# Designing a nanobody against a deazaflavin-dependent oxidoreductase

The target is a deazaflavin-dependent oxidoreductase of the nitroreductase family, from Actinomycetes.

Target sequence: MPVSWKERNAEIIADFRKNGGKISPGINAILAQVEVVLITMKGAKSGAQYVVPLTCFPLEEGDFFVVASAGGAPRTPSWYHNLKAHPDVLIERGIERYPAVATLVEDPTERAHLYAQTTRVRSEFADYERKAGRLIPVFIVRRKPERDAN

Starting nanobody: QVQLVESGGGLVQAGGSLRLSCAASGFTSRPPIEGWYRQAPGKEREFVAAIVLSTGKTYYADSVKGRFTISRDNAKNTVYLQMNSLKPEDTAVYYCAVEGGNEGGNTAWQLYWGQGTQVTVSS

The predicted pose of the binder on its target:
């Protein structure tokens, strides 16, 4: 009997927040092996808030990217549409909490270059693109500049 | 339809051993995480062990570390829990669990449970 995805995400989110941004193996053994971020985003149509736990792929200067792989599922995950429609997000990373902008990587060469880097974190990402039968979207997430605080 | 069938439970004296098996069917692709959980009467379900398919990496609850071993036979699509040096405190219903690998999607982290198998350790 499957657990609803809402109940499951709530368990992962609670564990993340309890453990300073780390996931317990008893909650999810794959997420325990990688850096995870929580992204608070608006629903594309509803405008409701959703908190989505995702694998963080670090870039320079504290930036990172995320991929809409859905574990190799043939359909793109719904959060892809949320980020496209509403790129201003709230990030939780470790114990930090900050506003950021998620930008879809539109250049096919840059997308492919970034996606290829995912296999250094988990080799399964090489298979996800083949299994999905679609190009996997990549978003770069950049912290917003602090203009009003000091 | 996803089904998980546990077997190998039973009654055993303290210090004894049992081997649990979990046969999985109905998946279109292998689940990336397989694990064992247990629930004693009047207690919450607790984590026992997990194995990640792609790396073979294993995790154990502190209470069973060194006594229990999780393993997988990929050819048989079966996961095992070898339980040695059993204690009365290990008495519980043991559940096989598998988790699908949708990371942050609508079906992200789809968790499936087996029916459970009783393990009773007498003193």
């Amino acid at each position: 009997m499957p657990v609803s995805w809402k109940e499951r995400n709530a368990e992962i989110i609670a564990d993340f927040r309890k453990n300073g941004g780390k996931i317990s193996p008893g909650i999810n053994a794959i997420l325990a092996q990688v850096e995870v971020v929580l992204i608070t985003m608006k629903g594309a149509k509803s405008g409701a808030q959703y908190v989505v736990p995702l694998t963080c792929f670090p870039l320079e200067e504290g930036d990172f990217f995320v991929v809409a792989s859905a574990g190799g599922a043939p359909r793109t995950p719904s959060w892809y549409h949320n980020l496209k429609a509403h790129p201003d997000v709230l990030i939780e990373r470790g114990i930090e909490r900050y506003p950021a902008v998620a930008t879809l990587v539109e250049d096919p060469t840059e997308r492919a270059h970034l996606y290829a880097q995912t296999t250094r974190v988990r080799s399964e990402f090489a298979d996800y693109e083949r299994k999905a039968g679609r190009l996997i979207p990549v978003f770069i997430v950049r912290r917003k500049p602090e203009r009003d605080a000091n | 339809q996803v089904q998980l069938v546990e077997s190998g439970g039973g009654l055993v004296q303290a210090g004894g051993s049992l081997r649990l098996s979990c046969a999985a069917s109905g998946f279109t692709s292998r689940p990336p995480i397989e694990g064992w959980y247990r629930q004693a009467p009047g207690k919450e379900r607790e984590f026992v062990a997990a194995i990640v398919l792609s790396t073979g990496k294993t995790y154990y609850a502190d209470s069973v570390k060194g006594r229990f071993t999780i393993s997988r036979d990929n050819a048989k699509n079966t996961v095992y829990l070898q339980m040695n040096s059993l204690k009365p405190e290990d008495t519980a219903v043991y559940y096989c669990a598998v988790e699908g690998g949708n990371e942050g999607g609508n079906t992200a982290w789809q968790l499936y449970w087996g029916q459970g198998t009783q393990v009773t350790v007498s003193s």

All structures here are computed, so read every binding effect as a prediction rather than a measurement.

## 1. G101R + L111F

In the binder's CDR3, G101 grazes target G71, while L111 packs against target V3 and R8 and pairs backbones with V3. How does this candidate's predicted binding compare with the start?

Prediction: It binds far worse, with no reliable pose. Either larger side chain might crowd the interface. The starting nanobody remains the working design.

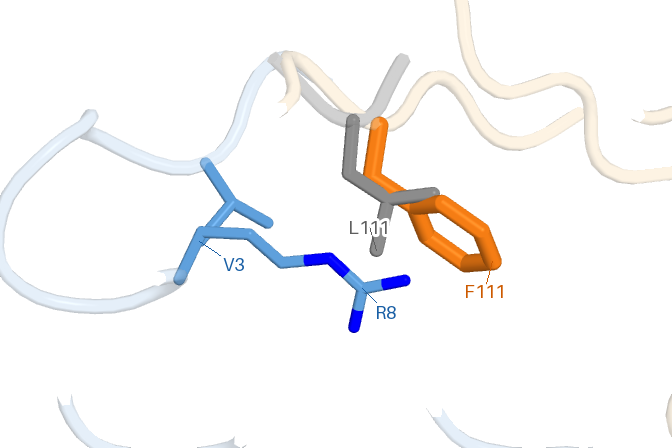
L111F, with the old side chain in gray, the new one in orange, and target V3 and R8 in blue. Dashes in these pictures mark polar contacts in a single prediction; some don't hold up in repeat predictions, and the text doesn't count them.

## 2. I33V + V52Y + K57R + L111K

Binder I33 (CDR1) covers target N28, A29 and I30. In CDR2, V52 meets target A29 and I30, and K57 meets target Q33. L111 lies against target V3 and R8. What are these swaps likely to do to binding?

Prediction: Likely diminish it greatly. No dependable pose emerges, so contacts cannot identify the cause.

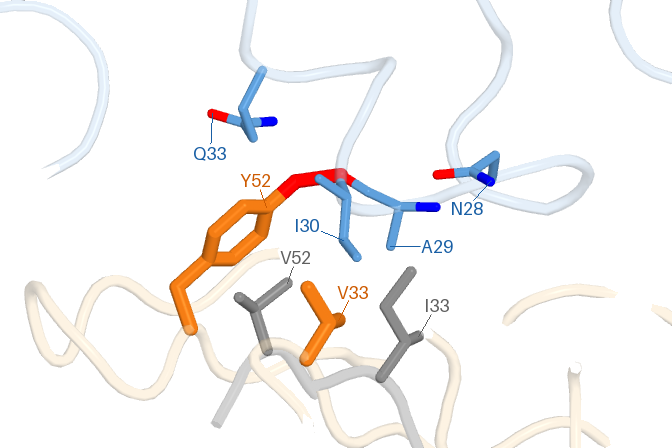
V52Y and I33V beside target N28, A29, I30 and Q33.

## 3. Y59L + Q110Y

Binder Y59 (CDR2) rests on target P25 and A29 and hydrogen-bonds to Q33. Q110 (CDR3) contacts target P2. Is this candidate expected to bind worse than the working design?

Prediction: Yes, far worse, and its placement is uncertain. Losing Y59's ring and hydroxyl may contribute, though neither swap is tested alone.

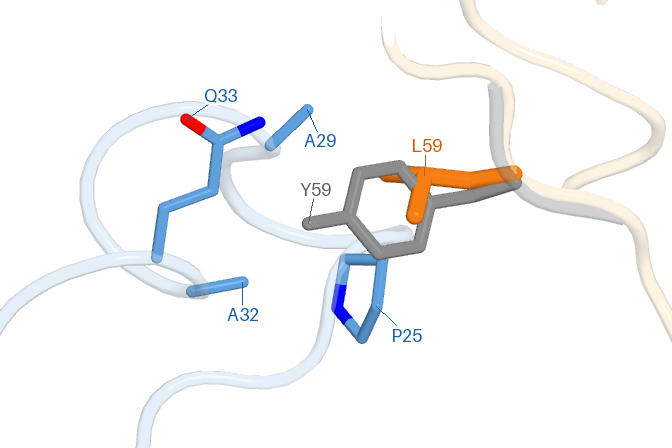
Y59L laid onto the working design's pose, with target P25, A29, A32 and Q33.

## 4. K57R

Binder K57 leans against target Q33. Following this single swap, how does modeled binding compare with the working design?

Prediction: It binds worse. R57 still meets target Q33, but binder W109 loses its packing against target L31. The charge is unchanged, so arginine's bulkier tip may be disturbing the fit.

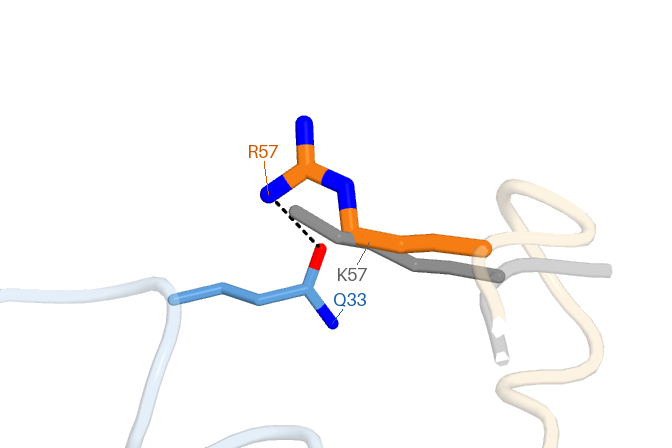
K57R next to target Q33.

## 5. I33R + K57N

Binder I33 sits against target N28, A29 and I30, and K57 against target Q33. What is the likely effect on binding?

Prediction: Likely a large loss, with no settled pose. Placing a charge against nonpolar A29 and I30 is a plausible cost, but K57N could also matter.

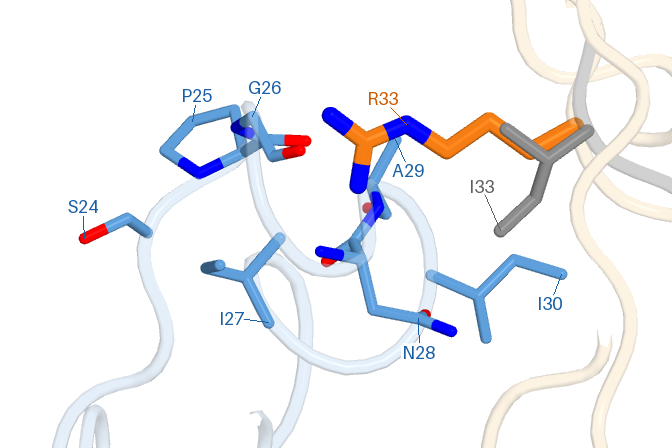
I33R overlaid on the working design's pose, with target S24 through I30.

## 6. V52F + S54P + G104N + A108V

In CDR2, V52 contacts target A29 and I30, and S54 hydrogen-bonds to target E124. In CDR3, G104's backbone bonds to target W79, and A108 brushes target N9. Is predicted binding worse than the working design's?

Prediction: Yes, much worse, without a credible pose. Proline removes a bonding hydroxyl and phenylalanine adds bulk, but no single cause is established.

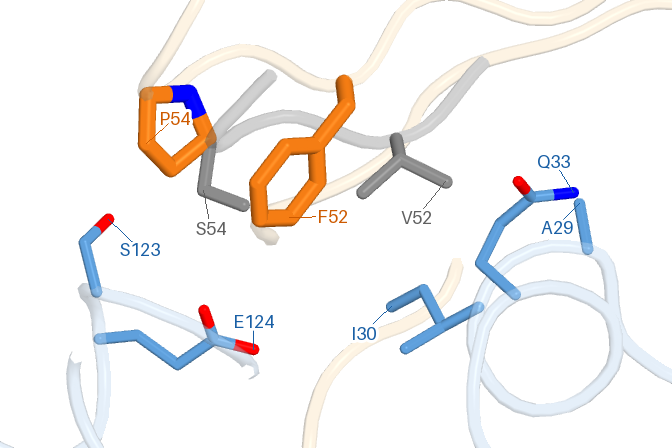
V52F and S54P near target A29, I30, Q33 and E124.

## 7. V52I + E103D + N106S + W109L

Binder V52 touches target A29 and I30. In CDR3, E103 bonds to target T55 and forms a salt bridge with R122, N106 bonds to target S78, and W109 covers target N28, I30 and L31. How does this candidate compare with the working design?

Prediction: It binds far worse and cannot be placed reliably. Shortening several CDR3 side chains together may leave their partners out of reach.

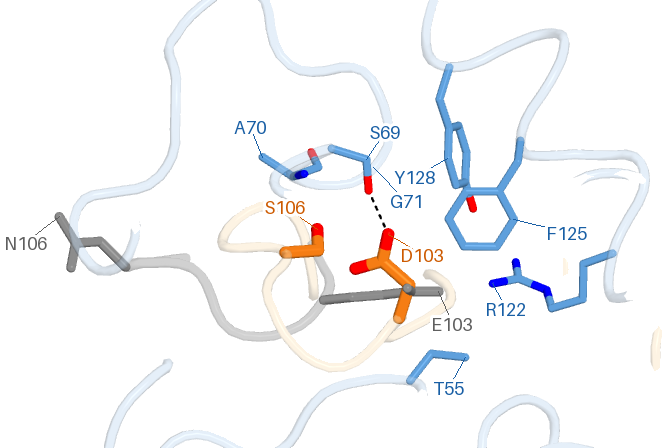
E103D and N106S with target residues including T55, A70 and R122.

## 8. T55S + Q110F

Binder T55 (CDR2) only skims target Q33, while Q110 rests on target P2. What is this pair likely to do to binding?

Prediction: Likely weaken it sharply. There is no trustworthy pose, and the modest original contacts do not explain the loss.

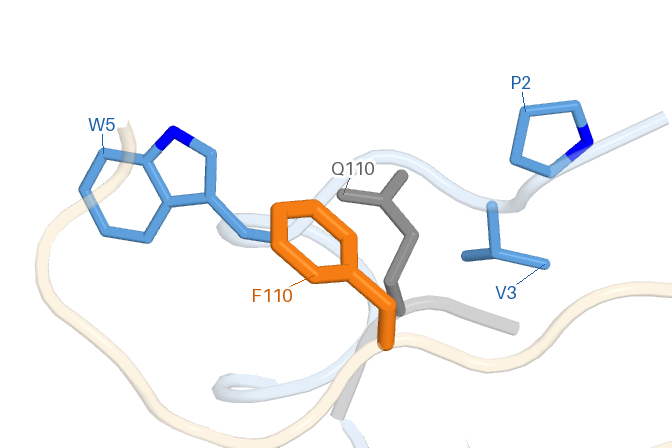
Q110F beside target P2, V3 and W5.

## 9. V52I

Binder V52 lies against target A29 and I30. Is the isoleucine variant expected to bind worse than the working design?

Prediction: No, it binds better and becomes the working design. I52 keeps both contacts and reaches target Q33, although binder W109 loses its packing against target N28. One extra carbon probably fills the space more fully. Candidate 7's loss therefore seems to come from its other swaps or their combination with this one.

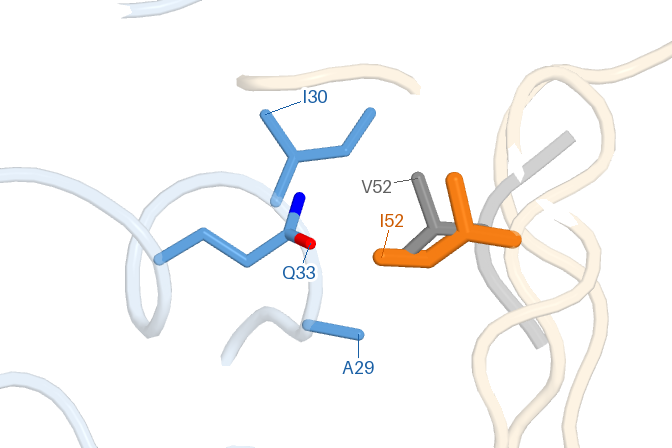
V52I with target A29, I30 and Q33.

## 10. G105P + L111M

In CDR3, G105's backbone hydrogen-bonds to target W5, and L111 holds target V3 and R8. Following these swaps, how does predicted binding compare with the working design?

Prediction: It binds far worse, with no clear pose. Proline restricts the backbone and lacks an amide hydrogen, which may upset the loop, though L111M could share the blame.

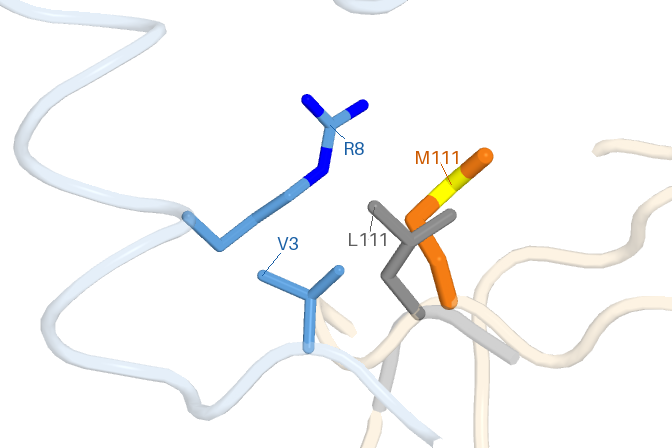
L111M beside target V3 and R8.

## 11. G104R + L111W

Binder G104 now pairs backbones with target P53, and L111 still meets target V3 and R8. What is likely to happen to binding?

Prediction: Likely a steep drop, with the pose unresolved. Lost glycine flexibility or tryptophan's bulk could be responsible.

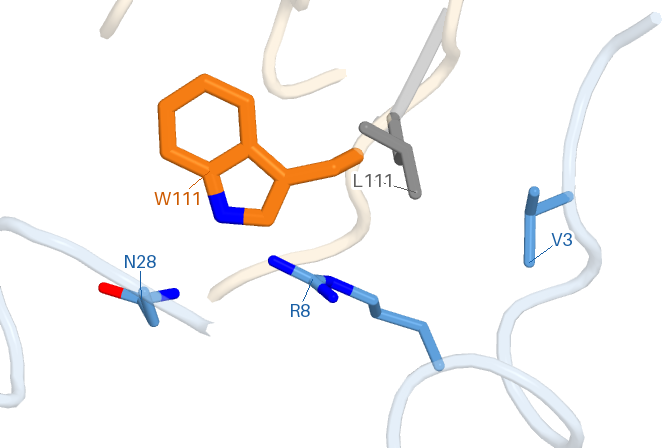
L111W near target V3, R8 and N28.

## 12. P32R + L111R

Binder P32 (CDR1) now only grazes target I30. L111 packs against target V3 and R8 and bonds to V3's backbone. Is this candidate predicted to bind worse than the working design?

Prediction: No, it binds better, and both swaps carry forward. R32 packs against target I30 and hydrogen-bonds to Y128. R111 keeps leucine's contacts and bonds to the backbone of target I27. Binder Y37, F47 and W109 gain packing, while E99 loses its bond to target N28.

The arginines sit near positive target residues, R122 and R8 respectively. Their long stems and bonding tips apparently outweigh that repulsion, though neither earns the credit alone.

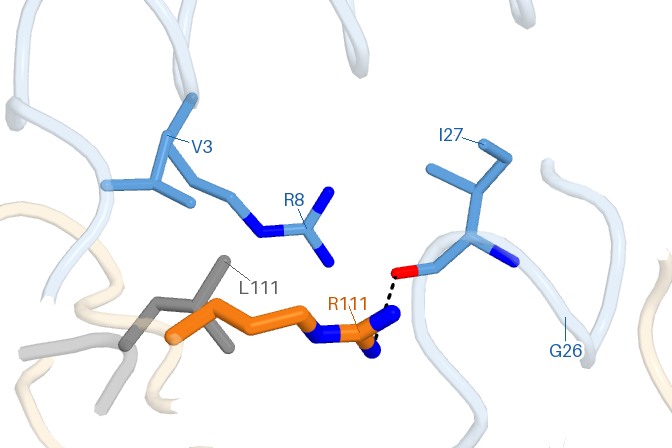
L111R with target V3, R8, G26 and I27.

## 13. N102R + E103D + T107G + W109L

In CDR3, N102 packs against target A70, which T107 grazes. E103 pairs with target R122, and W109 covers target I12, N28, I30 and L31. How does this candidate compare with the working design?

Prediction: It binds comparably and is not kept. R102, D103 and L109 make only glancing contacts. New hydrogen bonds may compensate: binder G107 to target N28, G105 to target W79, and N106 to target N9 and P53 in place of S78.

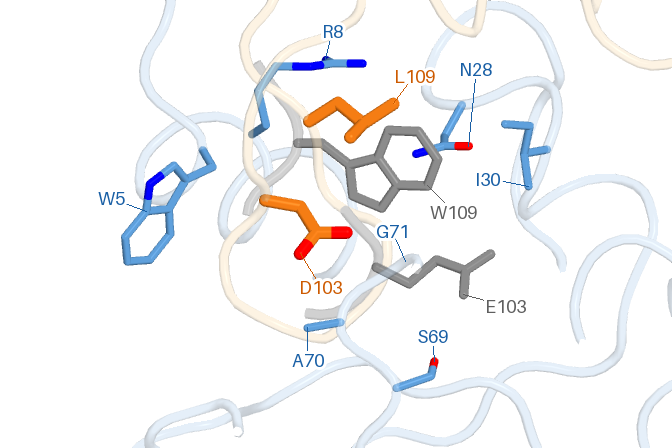
W109L and E103D near target W5, R8, N28, I30, A70 and G71.

## 14. T55N + E99D + W109M + Q110E

Binder T55 brushes target E124. In CDR3, E99 forms a salt bridge with target R8, W109 covers target I12, N28, I30 and L31, and Q110 skims target P2 and V3. What are these swaps likely to do to binding?

Prediction: Likely enhance it, and all four join the working design. In a shifted pose, N55 hydrogen-bonds to target Q33 and E124, D99 keeps the salt bridge, and E110 packs against target P2 and S4. M109 touches only lightly, but binder T107 takes up target N28 and L31, and A108 meets target R8.

Asparagine's amide can both donate and accept hydrogen bonds, which suits its polar partners. Together the gains may outweigh losses such as R111's bond to target I27.

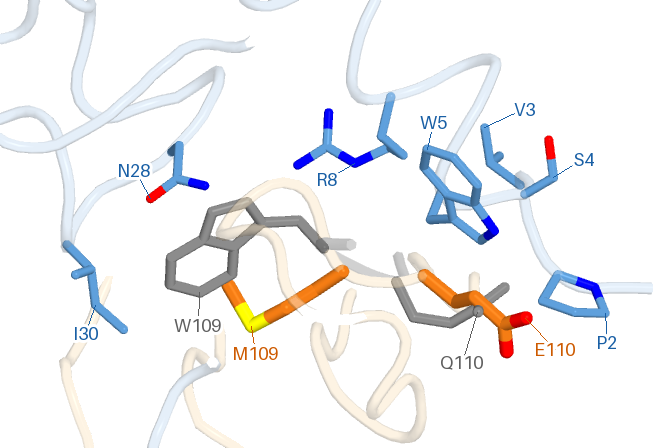
W109M and Q110E with target P2 through W5, R8, N28 and I30.

## 15. I33A + K57S + A108F + Y112L

Binder I33 covers target N28, A29 and I30, and K57 grazes target Q33. In CDR3, A108 nestles against target W5, R8 and N9, and Y112 against target P2. Is modeled binding worse than the working design's?

Prediction: Yes, far worse. The pose moves, A33 retains only target I30, and F108 loses target R8. Binder N55 and T107 lose bonds to target E124 and N28 respectively. S57 bonds to target Q33 and L112 adds target M1, but these gains apparently cannot offset the poorer fit.

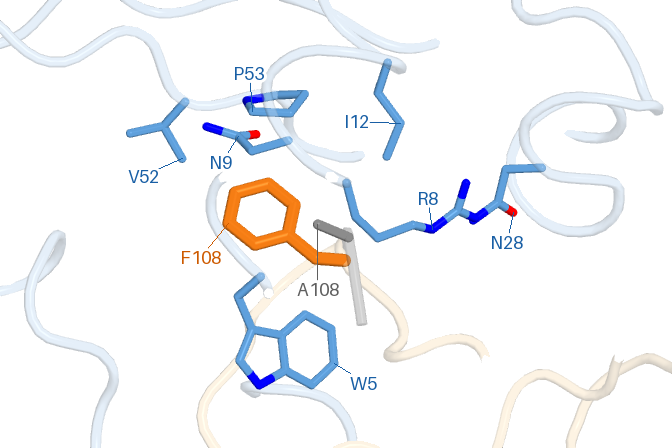
A108F among target residues including W5, R8 and N9.

## What this target wants

The best design carries P32R + V52I + T55N + E99D + W109M + Q110E + L111R and is predicted to bind far better than the start, with a confidently modeled interface.

Final sequence: QVQLVESGGGLVQAGGSLRLSCAASGFTSRPRIEGWYRQAPGKEREFVAAIILSNGKTYYADSVKGRFTISRDNAKNTVYLQMNSLKPEDTAVYYCAVDGGNEGGNTAMERYWGQGTQVTVSS

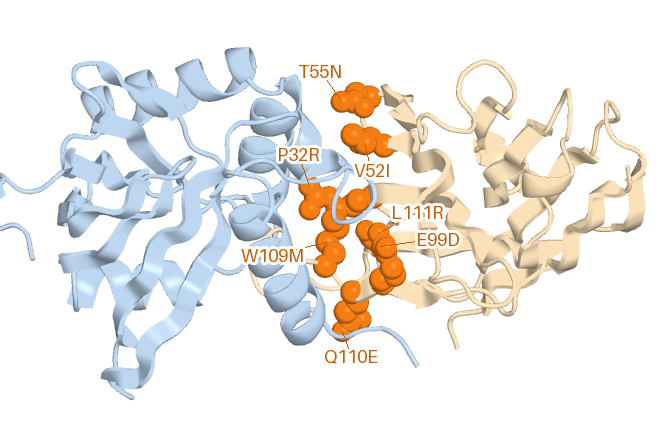
The final complex, with the target pale blue, the binder pale orange and the changed side chains as orange spheres.

The predictions favor branched, nonpolar side chains at binder positions 33 and 52, covering target A29 and I30. Framework aromatics Y37 and F47, with Y59, line target P25 and G26. Small polar groups at binder 54 and 55 suit target E124, and a long hydrogen-bond donor at 32 reaches target Y128.

In CDR3, they favor an acid at 99 facing target R8, a small residue at 108, and backbone pairing between 111 and target V3, with arginine accommodated there. Binder E110 and Y112 cover target P2. Tryptophan at 109 appears replaceable when neighboring residues gain contacts.

The predictions argue against arginine at binder 57. More tentatively, since these swaps come only in combinations, they also disfavor shrinking or charging 33, aromatics at 52, 108, 110 or 111, and replacing the glycines at 104 and 105.